# Single-residue swaps in a nanobody designed against Internal virion protein A

The target is Internal virion protein A: MITFTDLREAGTEQTLAWLTALSENLRPSDRDEIAATHDLDPLLSLTTSVMLSDMAWIIHADGAPVAVFGCASSGCPGSGLVWMMGTPAMDVRPTALGIARATLPYLRRMHALYPCLWNHIDARNEKSMTWLRWSGFRLLEAHPEHGRERRLFFTFARYDPHV

The starting nanobody, numbered sequentially along its chain: QVQLVESGGGSVQAGGSLRLSCAASGKISDIRMLGWFRQAPGKEREGVAALFLKNGFTYYADSVKGRFTVSLDNAKNTVYLQMNSLKPEDTALYYCAALGPTDDPDSPHGVVMYWGQGTQVTVSA

Predicted complex (target, then binder):
Amino acid sequence: MITFTDLREAGTEQTLAWLTALSENLRPSDRDEIAATHDLDPLLSLTTSVMLSDMAWIIHADGAPVAVFGCASSGCPGSGLVWMMGTPAMDVRPTALGIARATLPYLRRMHALYPCLWNHIDARNEKSMTWLRWSGFRLLEAHPEHGRERRLFFTFARYDPHV
Amino acid sequence: QVQLVESGGGSVQAGGSLRLSCAASGKISDIRMLGWFRQAPGKEREGVAALFLKNGFTYYADSVKGRFTVSLDNAKNTVYLQMNSLKPEDTALYYCAALGPTDDPDSPHGVVMYWGQGTQVTVSA
Repeated sequence: MITFTDLREAGTEQTLAWLTALSENLRPSDRDEIAATHDLDPLLSLTTSVMLSDMAWIIHADGAPVAVFGCASSGCPGSGLVWMMGTPAMDVRPTALGIARATLPYLRRMHALYPCLWNHIDARNEKSMTWLRWSGFRLLEAHPEHGRERRLFFTFARYDPHV
Repeated sequence: QVQLVESGGGSVQAGGSLRLSCAASGKISDIRMLGWFRQAPGKEREGVAALFLKNGFTYYADSVKGRFTVSLDNAKNTVYLQMNSLKPEDTALYYCAALGPTDDPDSPHGVVMYWGQGTQVTVSA
């Protein structure tokens, strides 16, 4: 059973407990992406992402936290940064398909704030790139020396389909 | 655009206390997070404590929870780390850090981490 909890409505202690659990079992690809982009450890990176977001949700599968995602201002009107991190359990079928379908209404909520949702993705993160394409995101320009480890990233974007 | 200057490091016996200070200057009105990181010899830099200015949330690494307290003096634009019950494992170079504005379009949320020079903390057994 897949459920979504709004982190802006959740208590701080409960939120930190879920983020701690996620940080201890992040997908290797997400852990590698964090290391390539920031000097923050995984828990602080997740906490920072949540605290800076306008909207954020945690996903549970069968009662266990498996992913967290949200959006934040990019600094440009009409565009927002979207992000998602999770555990290997989010990629296992049928959970992966259930998450992908259930997340689409939340993308619509984010588009109410930001007609364009975008960010950068580590080229090594093939699972997330597959999910992005399935969800209607498009991969755009390459950035061969992105982040503190100077690695290949792609820009990805999704535009509100009702505009 | 943000400058950070740490002070208060030094040597102390196990069980002792130290208070680190970090004075922030420059374009400080848009700082979103102020925090402390540390790096022991041969280890990766790790987050110790952070204060998120928008909502007042405080983060502590598990290894320091209950012993360290982060606080801010808005009048002096100074963040503090009160370190109590110090252990030899706390020996490290401690860095003040701020998440603040940048012009770099590739930076998430239009921000980047600014770092101080570091101050050494040494805890003797």

All structures and changes in binding described here are computed predictions, not experimental observations.

## Round 1: F57→W

The CDR2 variant F57→W is predicted to bind far less strongly than the parent, the best design so far. F57 rests against target T12, L16, T47 and M51, whereas the tryptophan variant cannot be placed reliably on the target. The larger indole probably overfills a site that accommodates a phenyl ring, and F57 stays.

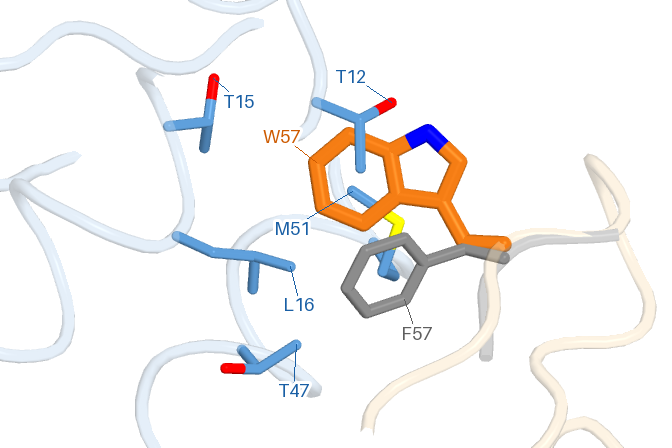
F57→W near target T12, L16, T47 and M51, with the old side chain gray, the new one orange and target residues blue. Dashes in these pictures mark polar contacts in a single prediction; the discussion ignores those that don't recur across predictions.

## Round 2: P101→R

With P101→R in CDR3, modelled binding is judged about equivalent to the parent's. Proline makes no lasting target contact, while arginine hydrogen-bonds to the backbone of target S73. The cost of ordering a long, flexible side chain may offset that bond. The swap is not kept.

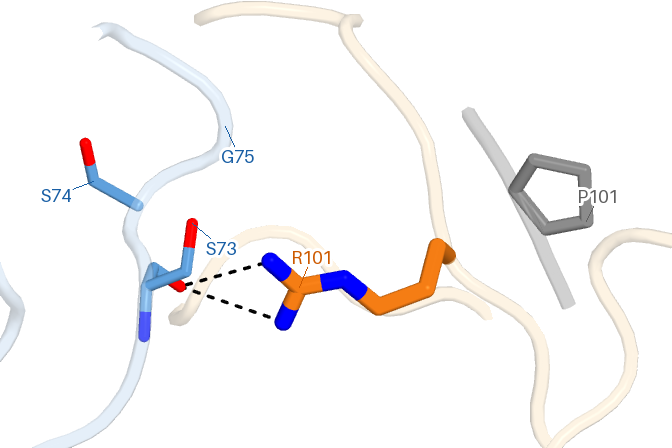
P101→R beside target S73, S74 and G75.

## Round 3: K54→R

Predicted affinity for the CDR2 variant K54→R stays about the same. Neither side chain engages the target steadily in this parent, and both are positively charged, so the target probably sees little difference. The binder keeps K54.

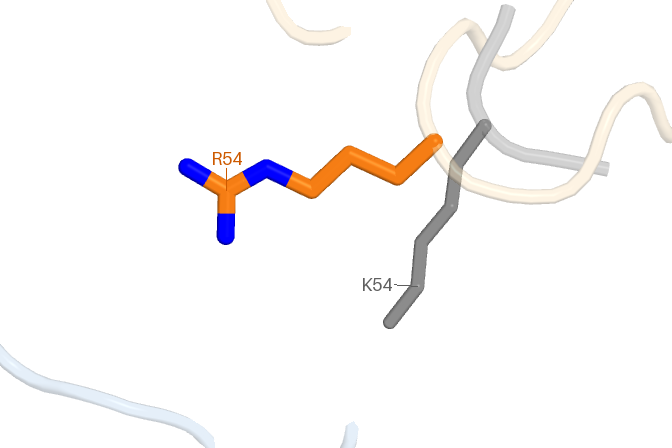
K54→R, with no target residue close enough to draw.

## Round 4: D106→F

Changing CDR3 by D106→F has essentially no net effect on computed binding. Aspartate only grazes target H143 and H146. Phenylalanine lies against both and against target H120, and forms a backbone hydrogen bond to H146. The contacts do not explain why this brings no benefit, and D106 remains.

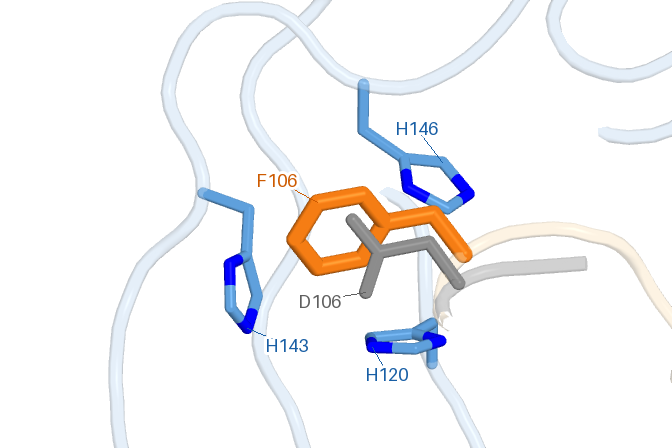
D106→F near target H120, H143 and H146.

## Round 5: L99→H

For L99→H in CDR3, the predicted result is a loss of binding relative to the parent. Leucine lightly touches target T48 and L52, and with histidine no dependable binding arrangement emerges. A polar ring may be poorly suited to this nonpolar spot. The swap is dropped.

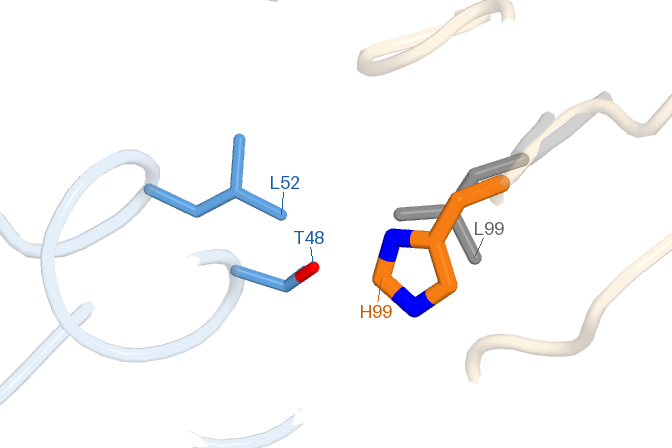
L99→H beside target T48 and L52.

## Round 6: G110→E

In modelled binding, the CDR3 variant G110→E is improved. Neither glycine nor glutamate holds a steady contact with the target, so direct interactions do not account for the gain. Replacing glycine might stiffen the loop, or the charge might act at a distance. This variant becomes the parent.

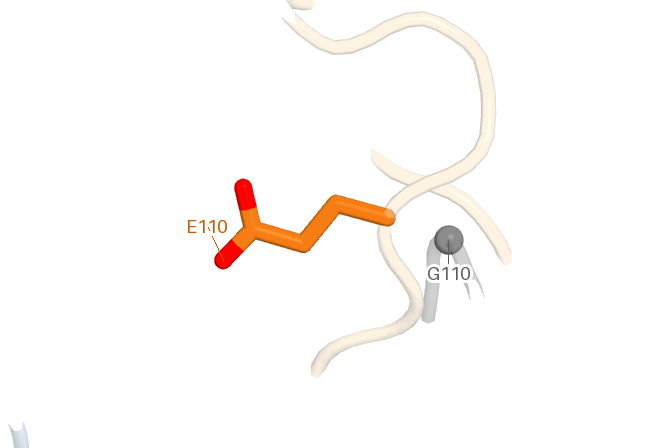
G110→E, with no target residue near enough to be shown.

## Round 7: F52→Y

The CDR2 variant F52→Y is expected to bind more strongly than the parent. Phenylalanine lies against T47, T48 and M51 on a helical stretch of the target. Tyrosine no longer contacts T47, but keeps the other two and adds a hydrogen bond to T48. The gain plausibly comes from pairing an aromatic ring with a hydroxyl suited to the polar threonine. Y52 is carried forward with E110.

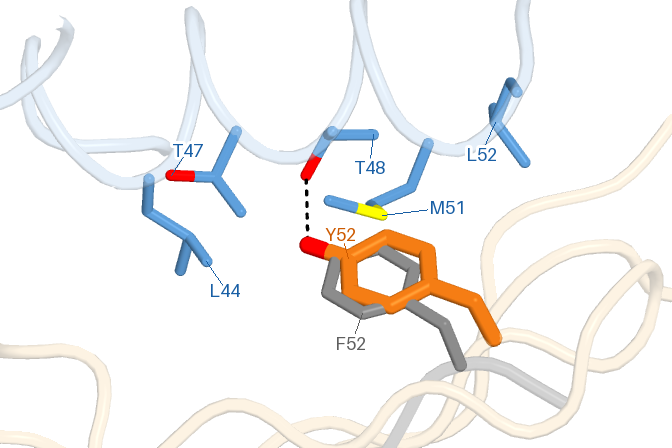
F52→Y near target T47, T48 and M51.

## Round 8: Y52→L

Against this new parent, predicted binding of Y52→L is judged far worse. Leucine has neither the hydroxyl to bond with target T48 nor the ring that covers T48 and M51, and the variant finds no convincing position on the target. With the previous round, this suggests that the ring is central and the hydroxyl a refinement. Y52 stays.

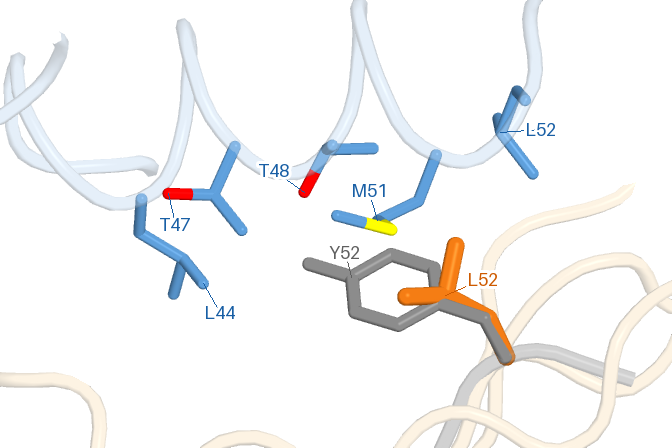
Y52→L laid onto the parent's pose, near target T48 and M51.

## Round 9: R32→H

Predicted affinity for R32→H in CDR1 goes down. Both side chains lean on target L52, so the contacts alone do not explain the decline. Histidine is shorter and mostly neutral, which hints that arginine's reach or charge matters. The parent is unchanged.

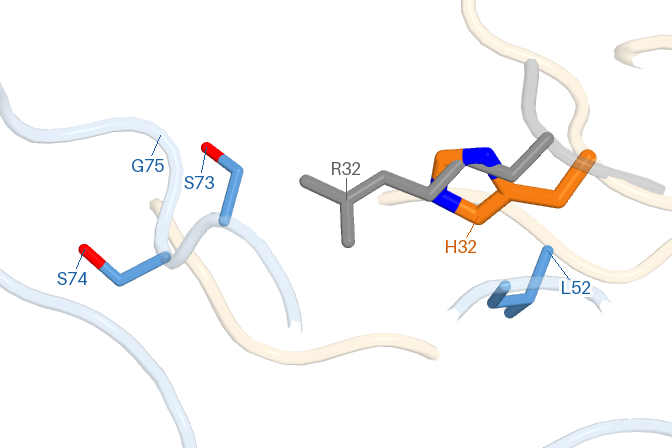
R32→H near target L52, S73, S74 and G75.

## Round 10: R32→Y

Changing the same position by R32→Y impairs computed binding. Tyrosine also preserves the contact with target L52, but a large neutral ring apparently cannot stand in for a flexible, charged chain. R32 is retained.

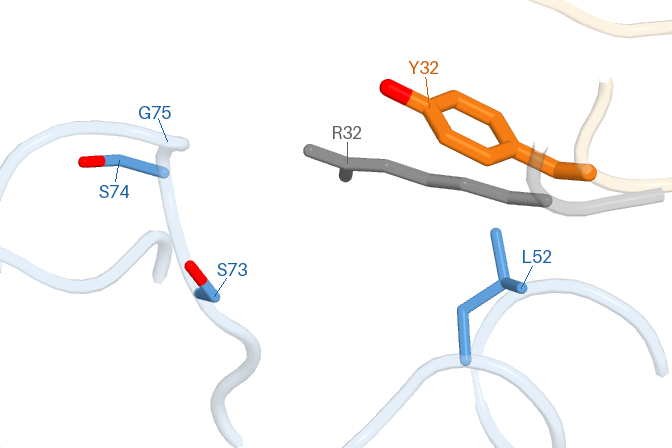
R32→Y beside target L52 and S73 to G75.

## Round 11: K54→M

For K54→M in CDR2, the result is a predicted loss of binding. In the current parent, unlike that of round 3, binder K54 forms a salt bridge with target D54. Methionine is similar in length but uncharged, and merely brushes target L52. Losing the ion pair is the likely cost, and the swap is discarded.

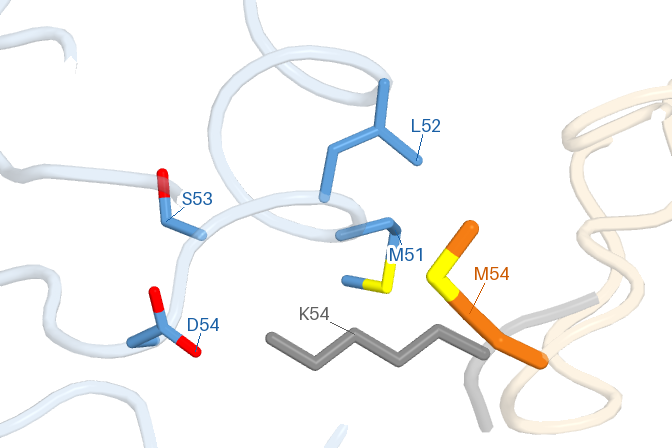
Binder K54→M near target M51, L52, S53 and D54.

## Round 12: Y59→L

In predicted binding, the CDR2 variant Y59→L is severely impaired. Tyrosine covers the target's helical residues L43 and L44, while the leucine variant yields no trustworthy complex. Hydrophobicity alone seems insufficient here, perhaps because a broad ring is needed to span both target side chains. Y59 stays.

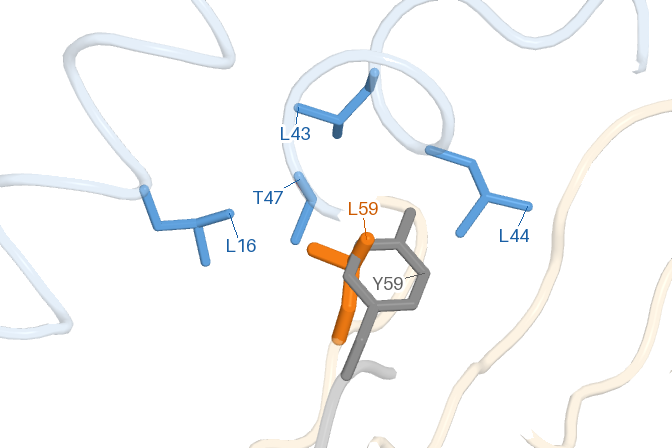
Y59→L near target L16, L43, L44 and T47.

## Round 13: M113→P

The CDR3 variant M113→P is predicted to bind far less strongly than the parent. Methionine only skims target L40 at this stage. Proline instead sits against target H38, and binder H109 gains a contact with target S74. Proline restricts the backbone and removes an amide hydrogen, so distortion near the base of the loop may outweigh these additions. M113 is kept.

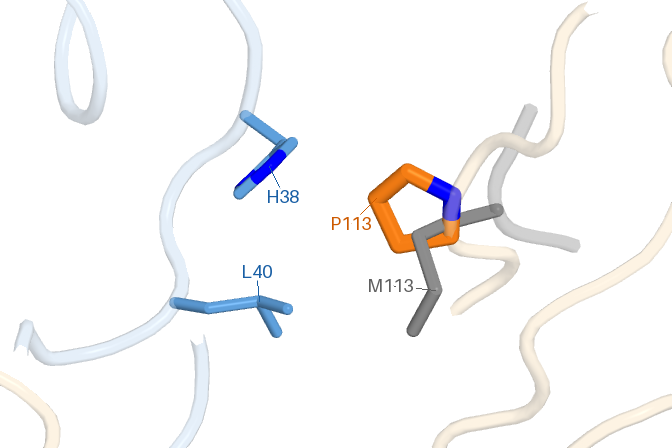
M113→P beside target H38 and L40.

## Round 14: R32→L

With R32→L in CDR1, modelled binding is judged far worse than the parent's. Although arginine's partner, target L52, is nonpolar, the leucine variant has no well-defined placement. All three replacements give up arginine's long, positively charged side chain, a plausible common cause of their losses. R32 remains.

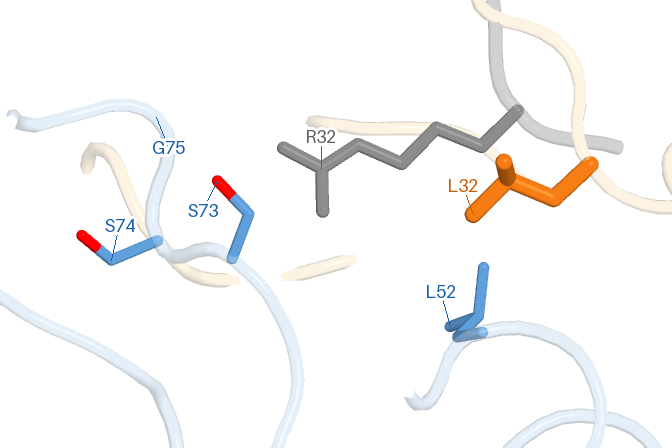
R32→L near target L52, S73, S74 and G75.

## Round 15: Y59→R

Predicted affinity for Y59→R in CDR2 goes down sharply. The ring that lies on target L43 and L44 gives way to a flexible, charged chain, and the binder cannot be positioned with confidence. Both this result and Y59→L point to a need for tyrosine's aromatic surface. The swap is dropped.

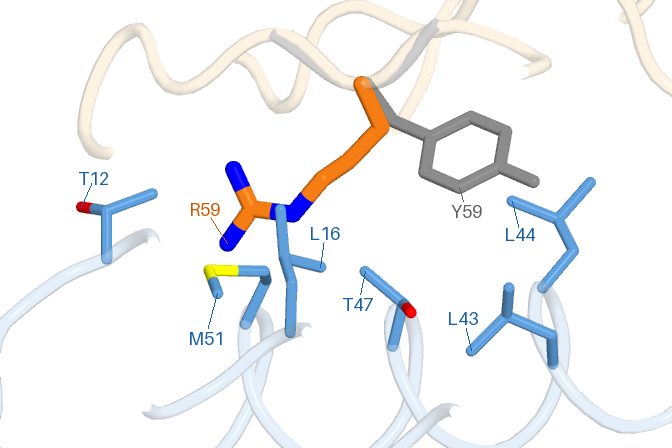
Y59→R laid onto the parent's pose, near target L16, L43, L44 and T47.

## Round 16: H109→W

Changing CDR3 by H109→W has little net effect on predicted binding. Histidine contacts target C76, whereas tryptophan lies against target S74 and W118 and forms a backbone-to-backbone hydrogen bond with S74. The two sets of interactions may be of similar worth. The parent keeps H109.

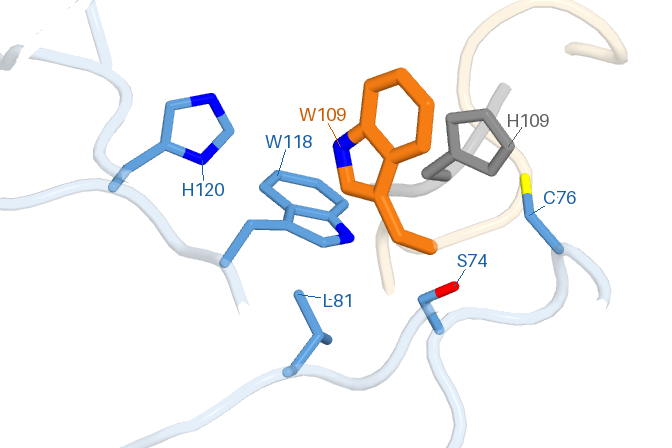
H109→W near target S74, C76 and W118.

## Round 17: L99→T

For L99→T in CDR3, the computed result is a large loss of binding. Leucine's light touch on target T48 and L52 disappears, and threonine makes no lasting contact. That seems too little to explain the drop. Since both polar replacements fare poorly, leucine may also support the binder's own loop. L99 stays.

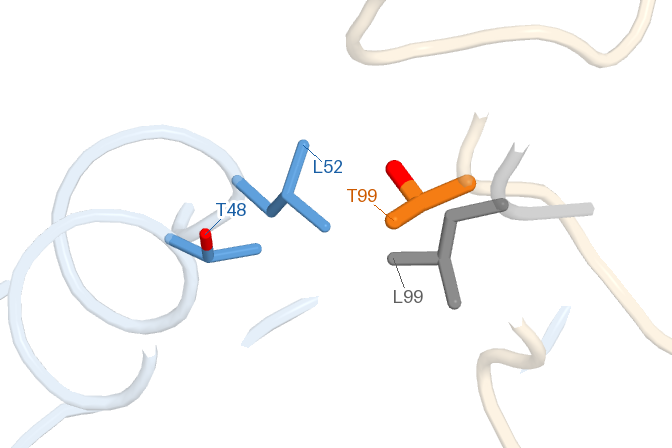
L99→T beside target T48 and L52.

## Round 18: K54→E

In expected binding, the CDR2 variant K54→E is impaired. The salt bridge with target D54 is lost, and glutamate, now like-charged with that residue, finds no steady partner. Binder H109 gains a hydrogen bond to the backbone of target G75, which apparently does not compensate. As with methionine, the missing positive charge is the probable cause, and the swap is not kept.

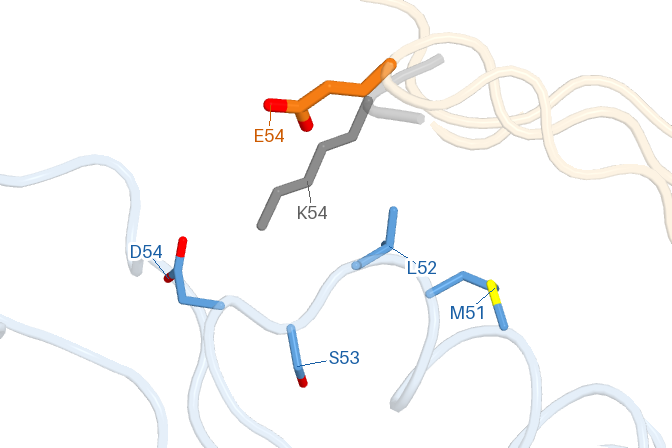
Binder K54→E near target M51, L52, S53 and D54.

## The design with G110→E and F52→Y

The best design overall carries G110→E and F52→Y. It is predicted to bind far better than the starting nanobody, with moderate confidence in the modelled interface.

Its sequence: QVQLVESGGGSVQAGGSLRLSCAASGKISDIRMLGWFRQAPGKEREGVAALYLKNGFTYYADSVKGRFTVSLDNAKNTVYLQMNSLKPEDTALYYCAALGPTDDPDSPHEVVMYWGQGTQVTVSA

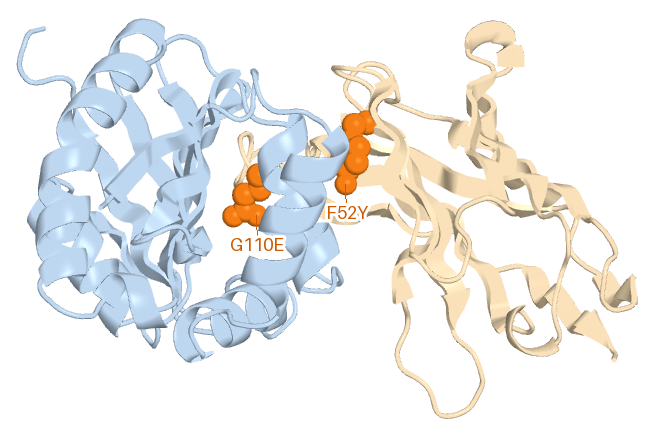
The whole final complex, with the target pale blue, the binder pale orange and binder Y52 and E110 as orange spheres.

The predictions favor a binder that lays aromatic side chains on the target's largely nonpolar helical surface. Binder Y52 covers target T48 and M51 and hydrogen-bonds to T48, F57 fits against target T12, L16 and M51, and Y59 spans target L43 and L44. Framework F37 meets target L40 and L44, W115 engages target D39, and binder N55 bonds to the backbone of target M51, although these three are untested.

Around this core, the predictions favor a positive charge at binder position 54 opposite target D54, arginine at 32, leucine at 99 and, for unclear reasons, glutamate over glycine at 110. They disfavor removing the ring at binder position 52 or 59, enlarging it at 57, neutralizing or reversing the charge at 54, making 99 polar and placing proline at 113. New contacts from CDR3 positions 101, 106 and 109 bring no predicted gain in the swaps tried.